The target is a DksA/TraR C4-type zinc finger protein from an unclassified Microbacterium.

Target sequence: MRTDRPAGTTMSAGELAQARRLLEAELDRRQDIIRELEPRAIPTIDPVAYLTAAATRRVMDQIDAALDRIAEGTYGRCVRCGAAIVAGRLEVIPHAETCIECQNDVEAA

Starting nanobody, numbered sequentially along the chain: EVQLVESGGGVVQPGGSLRLSCVASRIPVSLVVMAWYRQTPGNQRDWLATISRRGATEYADSVKGRFTVSRDNAKNTVYLQMNSLRPEDTALYYCRDLRYGYWGQGTLVTVSS

Backbone model:
């Protein structure tokens, strides 16, 4: 049975501007991490730096995708089920692609 | 390393038009989110426009309807078409790749009568 969706992407211009600022700030921080780690992030030399850089790049991919969604007018909807992502989740994880339920499914897999 | 070079700035009268270019090296502009900013002395850089990897565009309210961002993937260039320029548009204009965080050197736009 399908769950009802709230009115999807009715985030205000102010809310979207704040999300963009948060996403850009988080991307800046992760870019700095990559610049520090990348010279030594070789699996046979420093496997911790390698794994940390890989995880950081995955988050940066999600931030890129979130910025795309803002420009495209779809930010704030779960990419798996289409439900609105709770505002509190986006305040903490502005790059979140999935609602909590769908995120739990991905992590349990 | 990624390098961004802005050009096309200059002096224009109010109501005039300019087209800014941002040529990127070492990264395809279609693979990153690209954005334009501007800065006046003593202030932080203000976001103006974004072009998504799929080509969708978003604008700050202060420039919506007057500025248009576009992209030419074959030339690896992002453009900012600025119409109906006003004296308050006087600023140093920057492009930025949002993935790697590189900025260009800036190109100066002066709007004065």
């Amino acid at each position: 049975m399908r769950t009802d969706r709230p009115a999807g992407t009715t985030m205000s211009a102010g809310e979207l501007a704040q999300a963009r600022r948060l996403l850009e700030a988080e991307l800046d921080r992760r870019q700095d991490i990559i610049r520090e780690l990348e010279p030594r992030a070789i699996p046979t030399i420093d496997p911790v730096a390698y794994l940390t850089a890989a995880a950081t790049r995955r988050v940066m991919d999600q931030i890129d995708a979130a910025l795309d969604r803002i420009a495209e007018g779809t930010y704030g909807r779960c990419v798996r089920c289409g439900a609105a992502i709770v505002a509190g989740r986006l305040e903490v994880i502005p790059h979140a692609e999935t609602c909590i339920e769908c995120q739990n499914d991905v992590e349990a897999a | 390393e990624v390098q961004l070079v802005e050009s096309g700035g200059g002096v224009v009268q109010p109501g005039g038009s300019l087209r800014l270019s941002c040529v990127a090296s070492r990264i395809p502009v279609s693979l990153v989110v690209m954005a334009w900013y501007r800065q006046t002395p003593g202030n932080q850089r203000d976001w103006l426009a974004t072009i998504s990897r799929r080509g969708a565009t978003e604008y700050a309210d202060s420039v919506k309807g007057r500025f248009t961002v576009s992209r030419d993937n074959a030339k690896n260039t992002v453009y900012l078409q600025m119409n109906s320029l006003r004296p308050e548009d006087t600023a140093l204009y920057y492009c930025r790749d949002l993935r790697y965080g590189y900025w260009g050197q800036g190109t100066l736009v002066t709007v004065s009568s």

All structures and binding changes here are a computational model's predictions, not measurements.

The first candidate was V33I/R99S. The binder's Val33, in CDR1, rested against the target's Leu67. Arg99, in CDR3, formed salt bridges with the target's Asp61 and Asp64, packed against Met60 and Asp64, and made a backbone hydrogen bond to Gln31. Our model estimated that the pair sharply diminished binding, and it found no reliable pose. Losing a positive charge beside two aspartates was a plausible cause, though the swaps could not be judged separately.

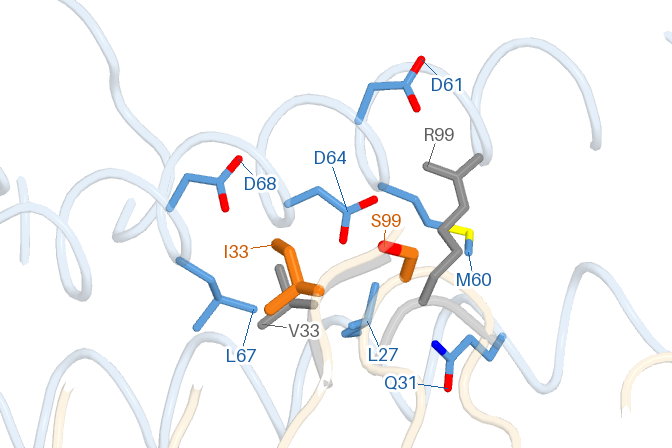
V33I/R99S near the target's Asp61, Asp64 and Leu67, with old side chains in gray, new ones in orange and target residues in blue. Each close-up shows one of several predicted models, with close polar atoms joined by dashes; the description keeps to bonds found in a majority of the models.

R99D changed only that arginine, the partner of the target's Asp61 and Asp64. The variant was predicted to bind far less strongly, and no convincing complex emerged. Reversing the charge likely turned attraction into repulsion.

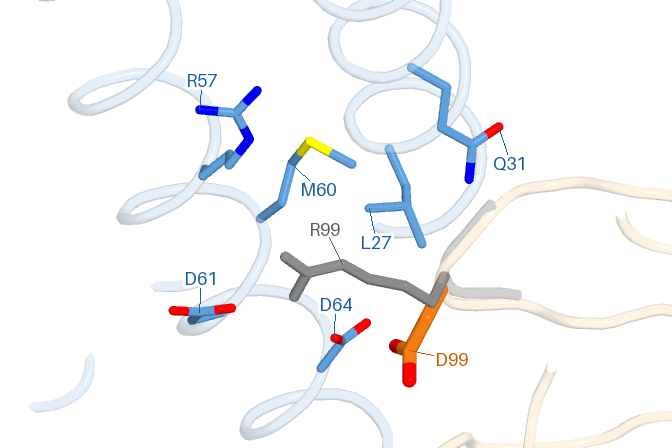
R99D laid onto the baseline pose, near the target's Met60, Asp61 and Asp64.

Next came S52F in CDR2, where the serine sat against the target's Asp68 and hydrogen-bonded to Glu72. Given this swap, the binder was expected to bind much worse. The model could not place it with confidence. A phenyl ring cannot donate the serine's hydrogen bond, and it may have been too bulky here.

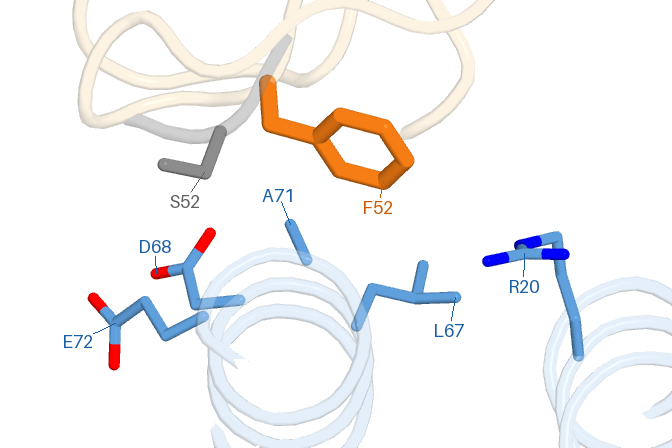
S52F beside the target's Asp68, Ala71 and Glu72.

S52E put glutamate in place of the same serine, next to the target's Asp68 and Glu72. This was modelled as a far poorer binder than the baseline, again without a dependable pose. The swap presumably pushed a longer, negative side chain toward two carboxylates.

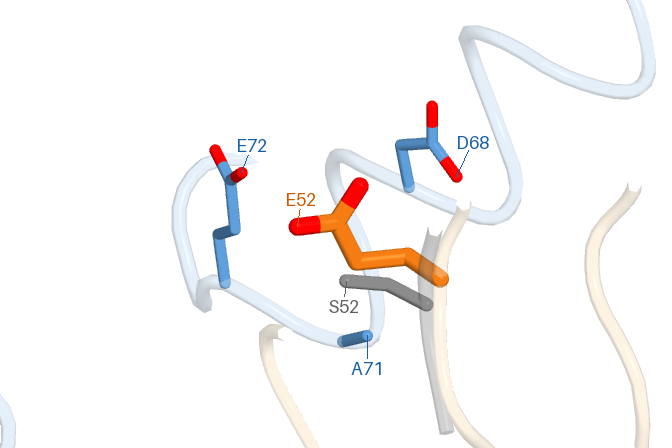
S52E with the target's Asp68, Ala71 and Glu72.

T57Y replaced a CDR2 threonine that only grazed the target's Ala71. Predicted binding moved in neither direction, and the starting design remained the baseline. Tyrosine made the same glancing contact, suggesting that its ring had little to grip.

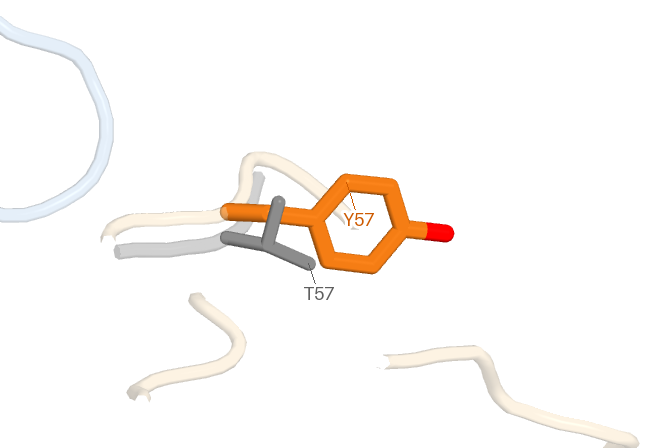
T57Y, with no target residue near enough to draw.

E58D/Y100M changed two loops at once. Glu58, in CDR2, formed a salt bridge with the target's Arg20 and leaned on Ala71, while Tyr100, in CDR3, hydrogen-bonded through its backbone to the target's Arg35. With both swaps, predicted binding improved, and this became the baseline. Asp58 and Met100 kept all of those interactions, so the contacts neither explained the gain nor showed which swap produced it.

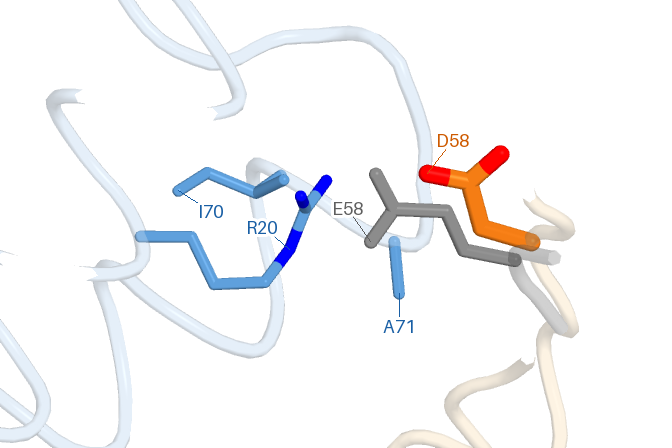
E58D near the target's Arg20, Ile70 and Ala71.

R99K exchanged one positive side chain for another. Arg99 still bridged to the target's Asp61 and Asp64, touched Met60 and made its backbone bond to Gln31. The model estimated that lysine boosted binding, and the swap was carried forward. Lys99 kept only the Asp61 salt bridge and packed against Asp64. Meanwhile, the binder's Val33 gained a backbone hydrogen bond to Asp64 and packing against Asp64 and Asp68, while Ser52, Arg53 and Asp58 each gave up some packing. Lysine may have supplied the needed charge while letting the nanobody settle more favorably.

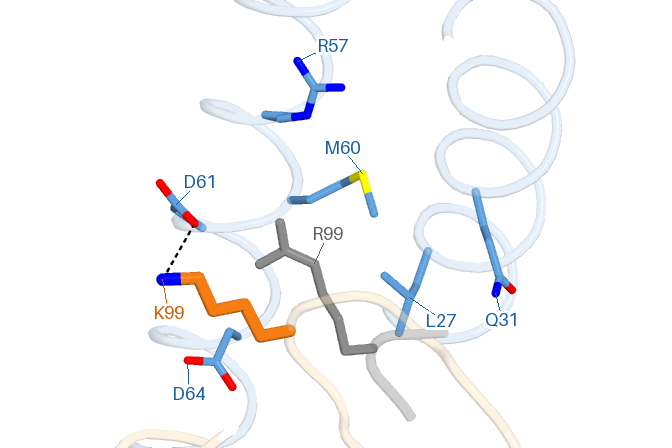
R99K among the target's Gln31, Met60, Asp61 and Asp64.

L98S altered the neighboring CDR3 residue, a leucine lying against the target's Leu67. The variant was predicted to bind more strongly, and it became the baseline. Ser98 traded that hydrophobic contact for a hydrogen bond to the target's Asp64. A small hydroxyl-bearing side chain seemed to suit the edge of this acidic patch better than a greasy one.

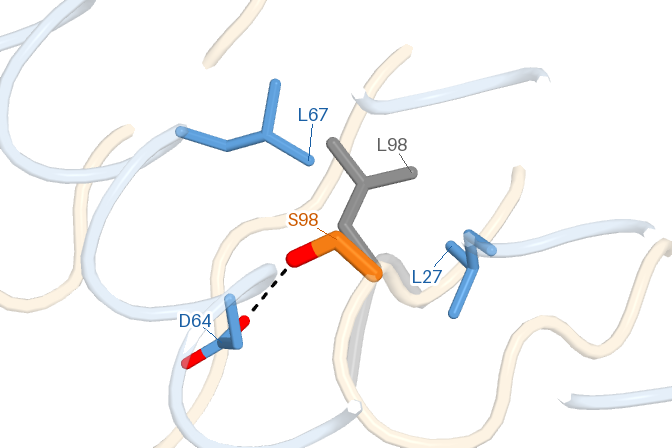
L98S with the target's Leu27, Asp64 and Leu67.

R53S shortened a CDR2 arginine that formed a salt bridge with the target's Asp64, packed along Ala65 and Asp68, and hydrogen-bonded to Asp68 through its backbone. With serine there, the binder was expected to bind far worse. Ser53 kept the backbone bond and added another hydrogen bond to Asp68, but the salt bridge and packing vanished, as did packing between the binder's Val33 and Asp64. The new bond was apparently a poor substitute for arginine's charge and reach.

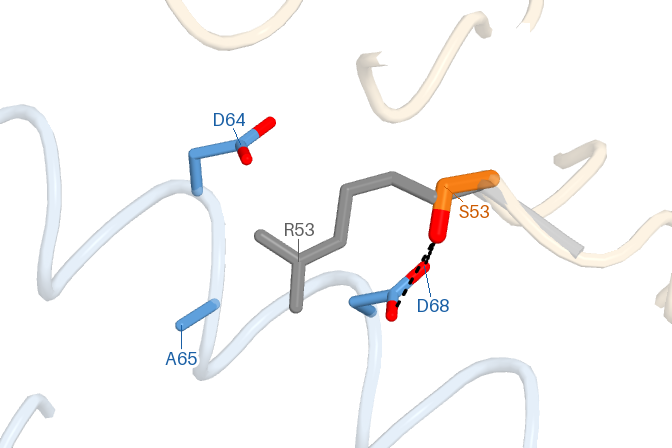
R53S beside the target's Asp64, Ala65 and Asp68.

R53Y put an aromatic ring in place of that arginine and its contacts with the target's Asp64, Ala65 and Asp68. The model rated it a much poorer binder than the baseline, with no trustworthy pose. Since small and large neutral residues both fared badly, the positive charge probably mattered.

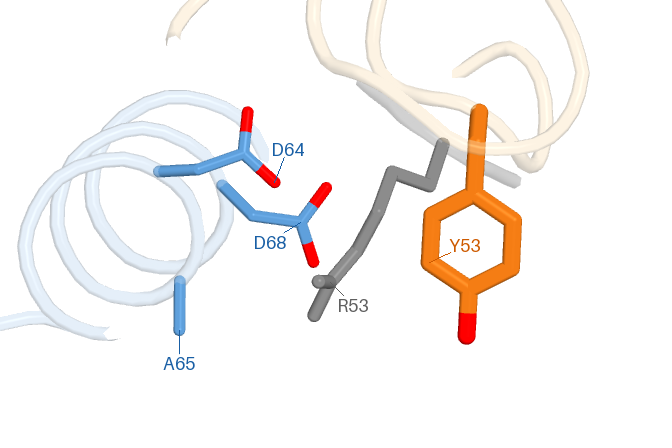
R53Y overlaid on the baseline pose, with the target's Asp64, Ala65 and Asp68.

S98Y enlarged the CDR3 serine that hydrogen-bonded to the target's Asp64. Predicted binding went down, and serine stayed. Tyr98 bonded to the target's Glu24 instead and packed against Leu67, while the binder's Met100 picked up the target's Met60. However, Val33 lost its packing with the target's Asp64 and Leu67, and Lys99 lost its packing with Asp64. Like leucine earlier, tyrosine lacked the Asp64 bond, and its bulk may have displaced its neighbors.

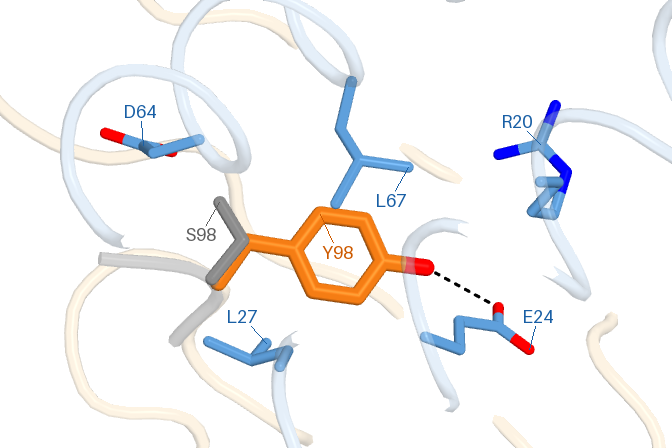
S98Y near the target's Glu24, Asp64 and Leu67.

S52E/T57G combined two CDR2 swaps. Ser52 now both hydrogen-bonded to and rested on the target's Glu72, while Thr57 just brushed Ala71. With this pair, predicted binding weakened greatly, and the model settled on no clear pose. Glutamate was the likelier cause, having done similar damage alone, though glycine could also have loosened the loop.

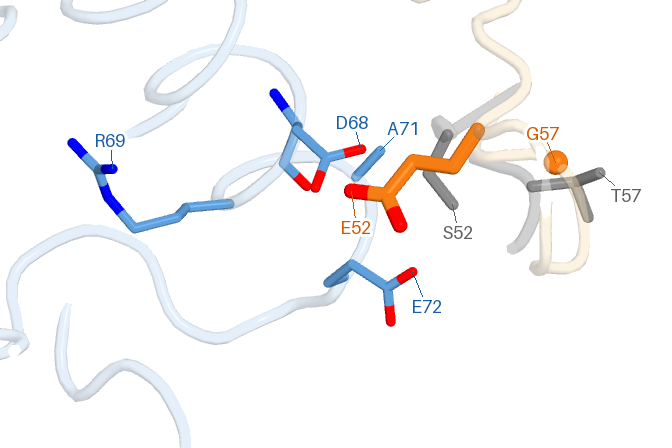
S52E/T57G placed on the baseline pose, near the target's Asp68, Ala71 and Glu72.

V33R changed the CDR1 valine that nestled against the target's Asp64, Leu67 and Asp68 and made a backbone hydrogen bond to Asp64. Our model estimated that it severely diminished binding. Arg33 formed a salt bridge with Asp64 and still touched Leu67 and Asp68, but the backbone bond was gone. Elsewhere, the binder's Arg54, Asp58 and Arg96 gained contacts, while CDR3 lost packing against the target's Leu27 and Asp64 and a backbone bond to Gln31. Even with a complementary charge, the long side chain may have disturbed a snug fit.

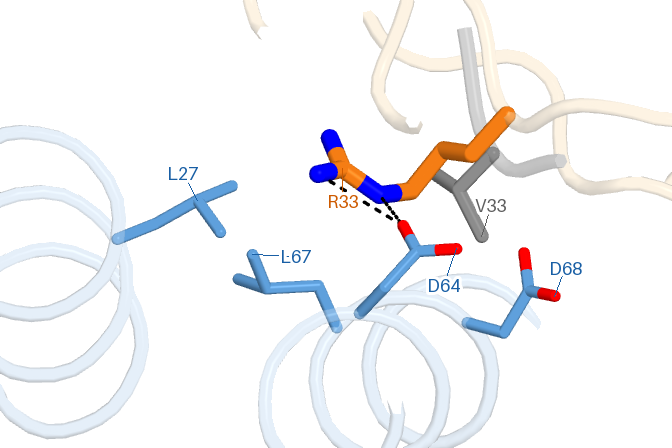
V33R among the target's Asp64, Leu67 and Asp68.

R53S/K99Y replaced two positive residues: Arg53, which paired with the target's Asp64 and lay along Ala65 and Asp68, and Lys99, which paired with Asp61 and touched Asp64. This variant was predicted to bind far more weakly, and it could not be positioned reliably. R53S had already been costly alone, so tyrosine's share was unclear, but neither replacement could form a salt bridge.

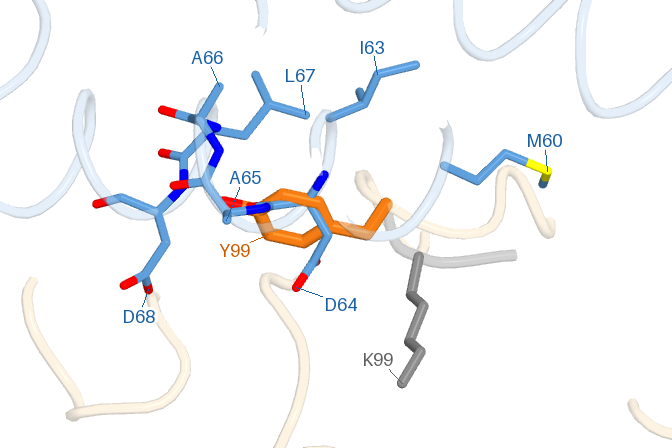
K99Y superimposed on the baseline pose, near the target's Met60, Asp64 and Leu67.

M100Y restored the original CDR3 tyrosine in place of a methionine that by now only skimmed the target's Gln31 and Met60. Given this swap, the binder was expected to bind no differently, and methionine stayed. Tyr100 was equally peripheral, although the binder's Arg54 gained a salt bridge to the target's Glu72. The tie hinted that E58D had driven the earlier paired gain, but the surrounding sequence had since changed.

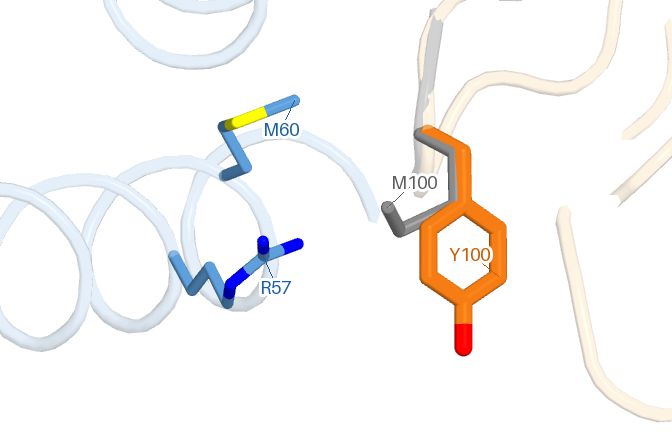
M100Y near the target's Arg57 and Met60.

T57V returned to the CDR2 threonine and its faint contact with the target's Ala71. This candidate was computed to be on par with the baseline and was not kept. Val57 had no lasting contact with the target, and the binder's Ala56 stopped packing against Glu72. As with tyrosine, the position seemed too marginal to matter much.

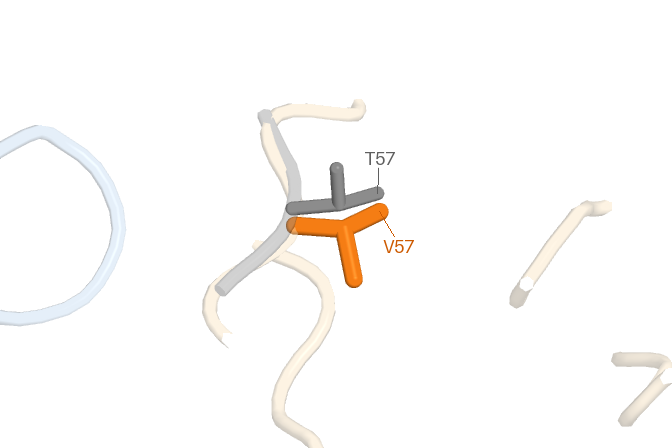
T57V, with no target residue close enough to show.

L31A trimmed a CDR1 leucine that scarcely reached the target's Asp64. Predicted binding went neither up nor down, so the baseline stood. Ala31 remained at the fringe, suggesting that the leucine had contributed little. The salt bridge between the binder's Arg54 and the target's Glu72 appeared here too, again without evident benefit.

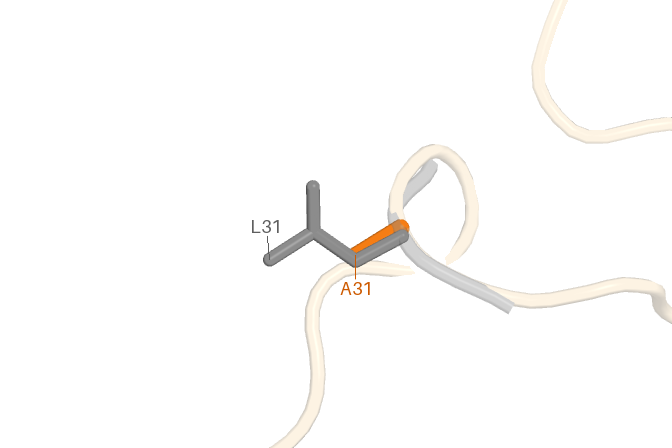
L31A, with no target residue within drawing distance.

S52Y/M100T changed the CDR2 serine that bonded to and rested on the target's Glu72, along with the CDR3 methionine that lightly touched Gln31 and Met60. With these swaps, predicted binding weakened drastically, and no credible pose was found. Crowding at position 52 would fit the phenylalanine result, but M100T was never tried alone and could have contributed.

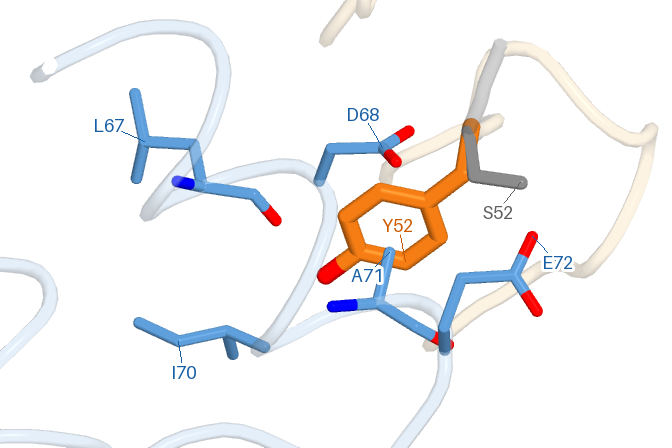
S52Y laid over the baseline pose, beside the target's Asp68, Ala71 and Glu72.

The best design overall carried E58D/L98S/R99K/Y100M. It was predicted to bind far better than the starting nanobody, with moderate confidence in the modelled interface.

Final sequence: EVQLVESGGGVVQPGGSLRLSCVASRIPVSLVVMAWYRQTPGNQRDWLATISRRGATDYADSVKGRFTVSRDNAKNTVYLQMNSLRPEDTALYYCRDSKMGYWGQGTLVTVSS

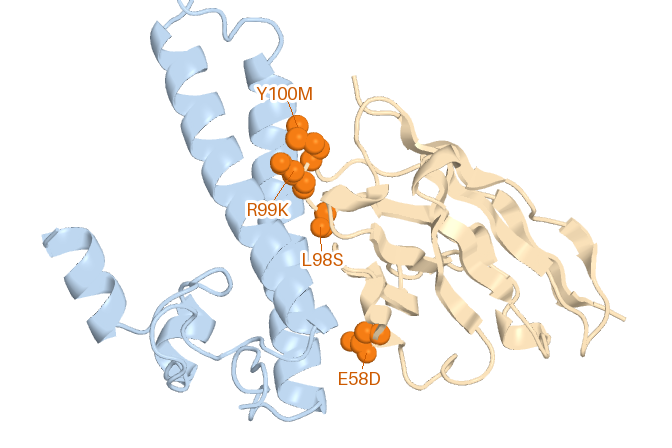
The whole final complex, with the target in pale blue, the binder in pale orange and the side chains changed from the start as orange spheres.

On this helical, largely acidic face of the target, the predictions favored well-placed positive charges and small polar residues. The modelled binder did best with arginine at 53 and lysine at 99, pairing with the target's Asp64 and Asp61, and with serines at 52 and 98, hydrogen-bonding to Glu72 and Asp64. A compact valine at 33 fitted against the target's Asp64, Leu67 and Asp68, and an acidic residue at 58, aspartate in the best design, met Arg20. The binder's Tyr37, Trp47 and Arg96 engaged the target's Glu24, Arg20 and Asp28, respectively, but were never varied. Binder positions 31, 57 and 100 tolerated the single swaps tried.

The predictions argued against removing the positive charge at 53 or 99, putting an acid at 52 or 99, and adding bulk at 33, 52 or 98. They favored charge only where it also fitted: even an arginine that made a new salt bridge at position 33 was expected to cost far more than it gained.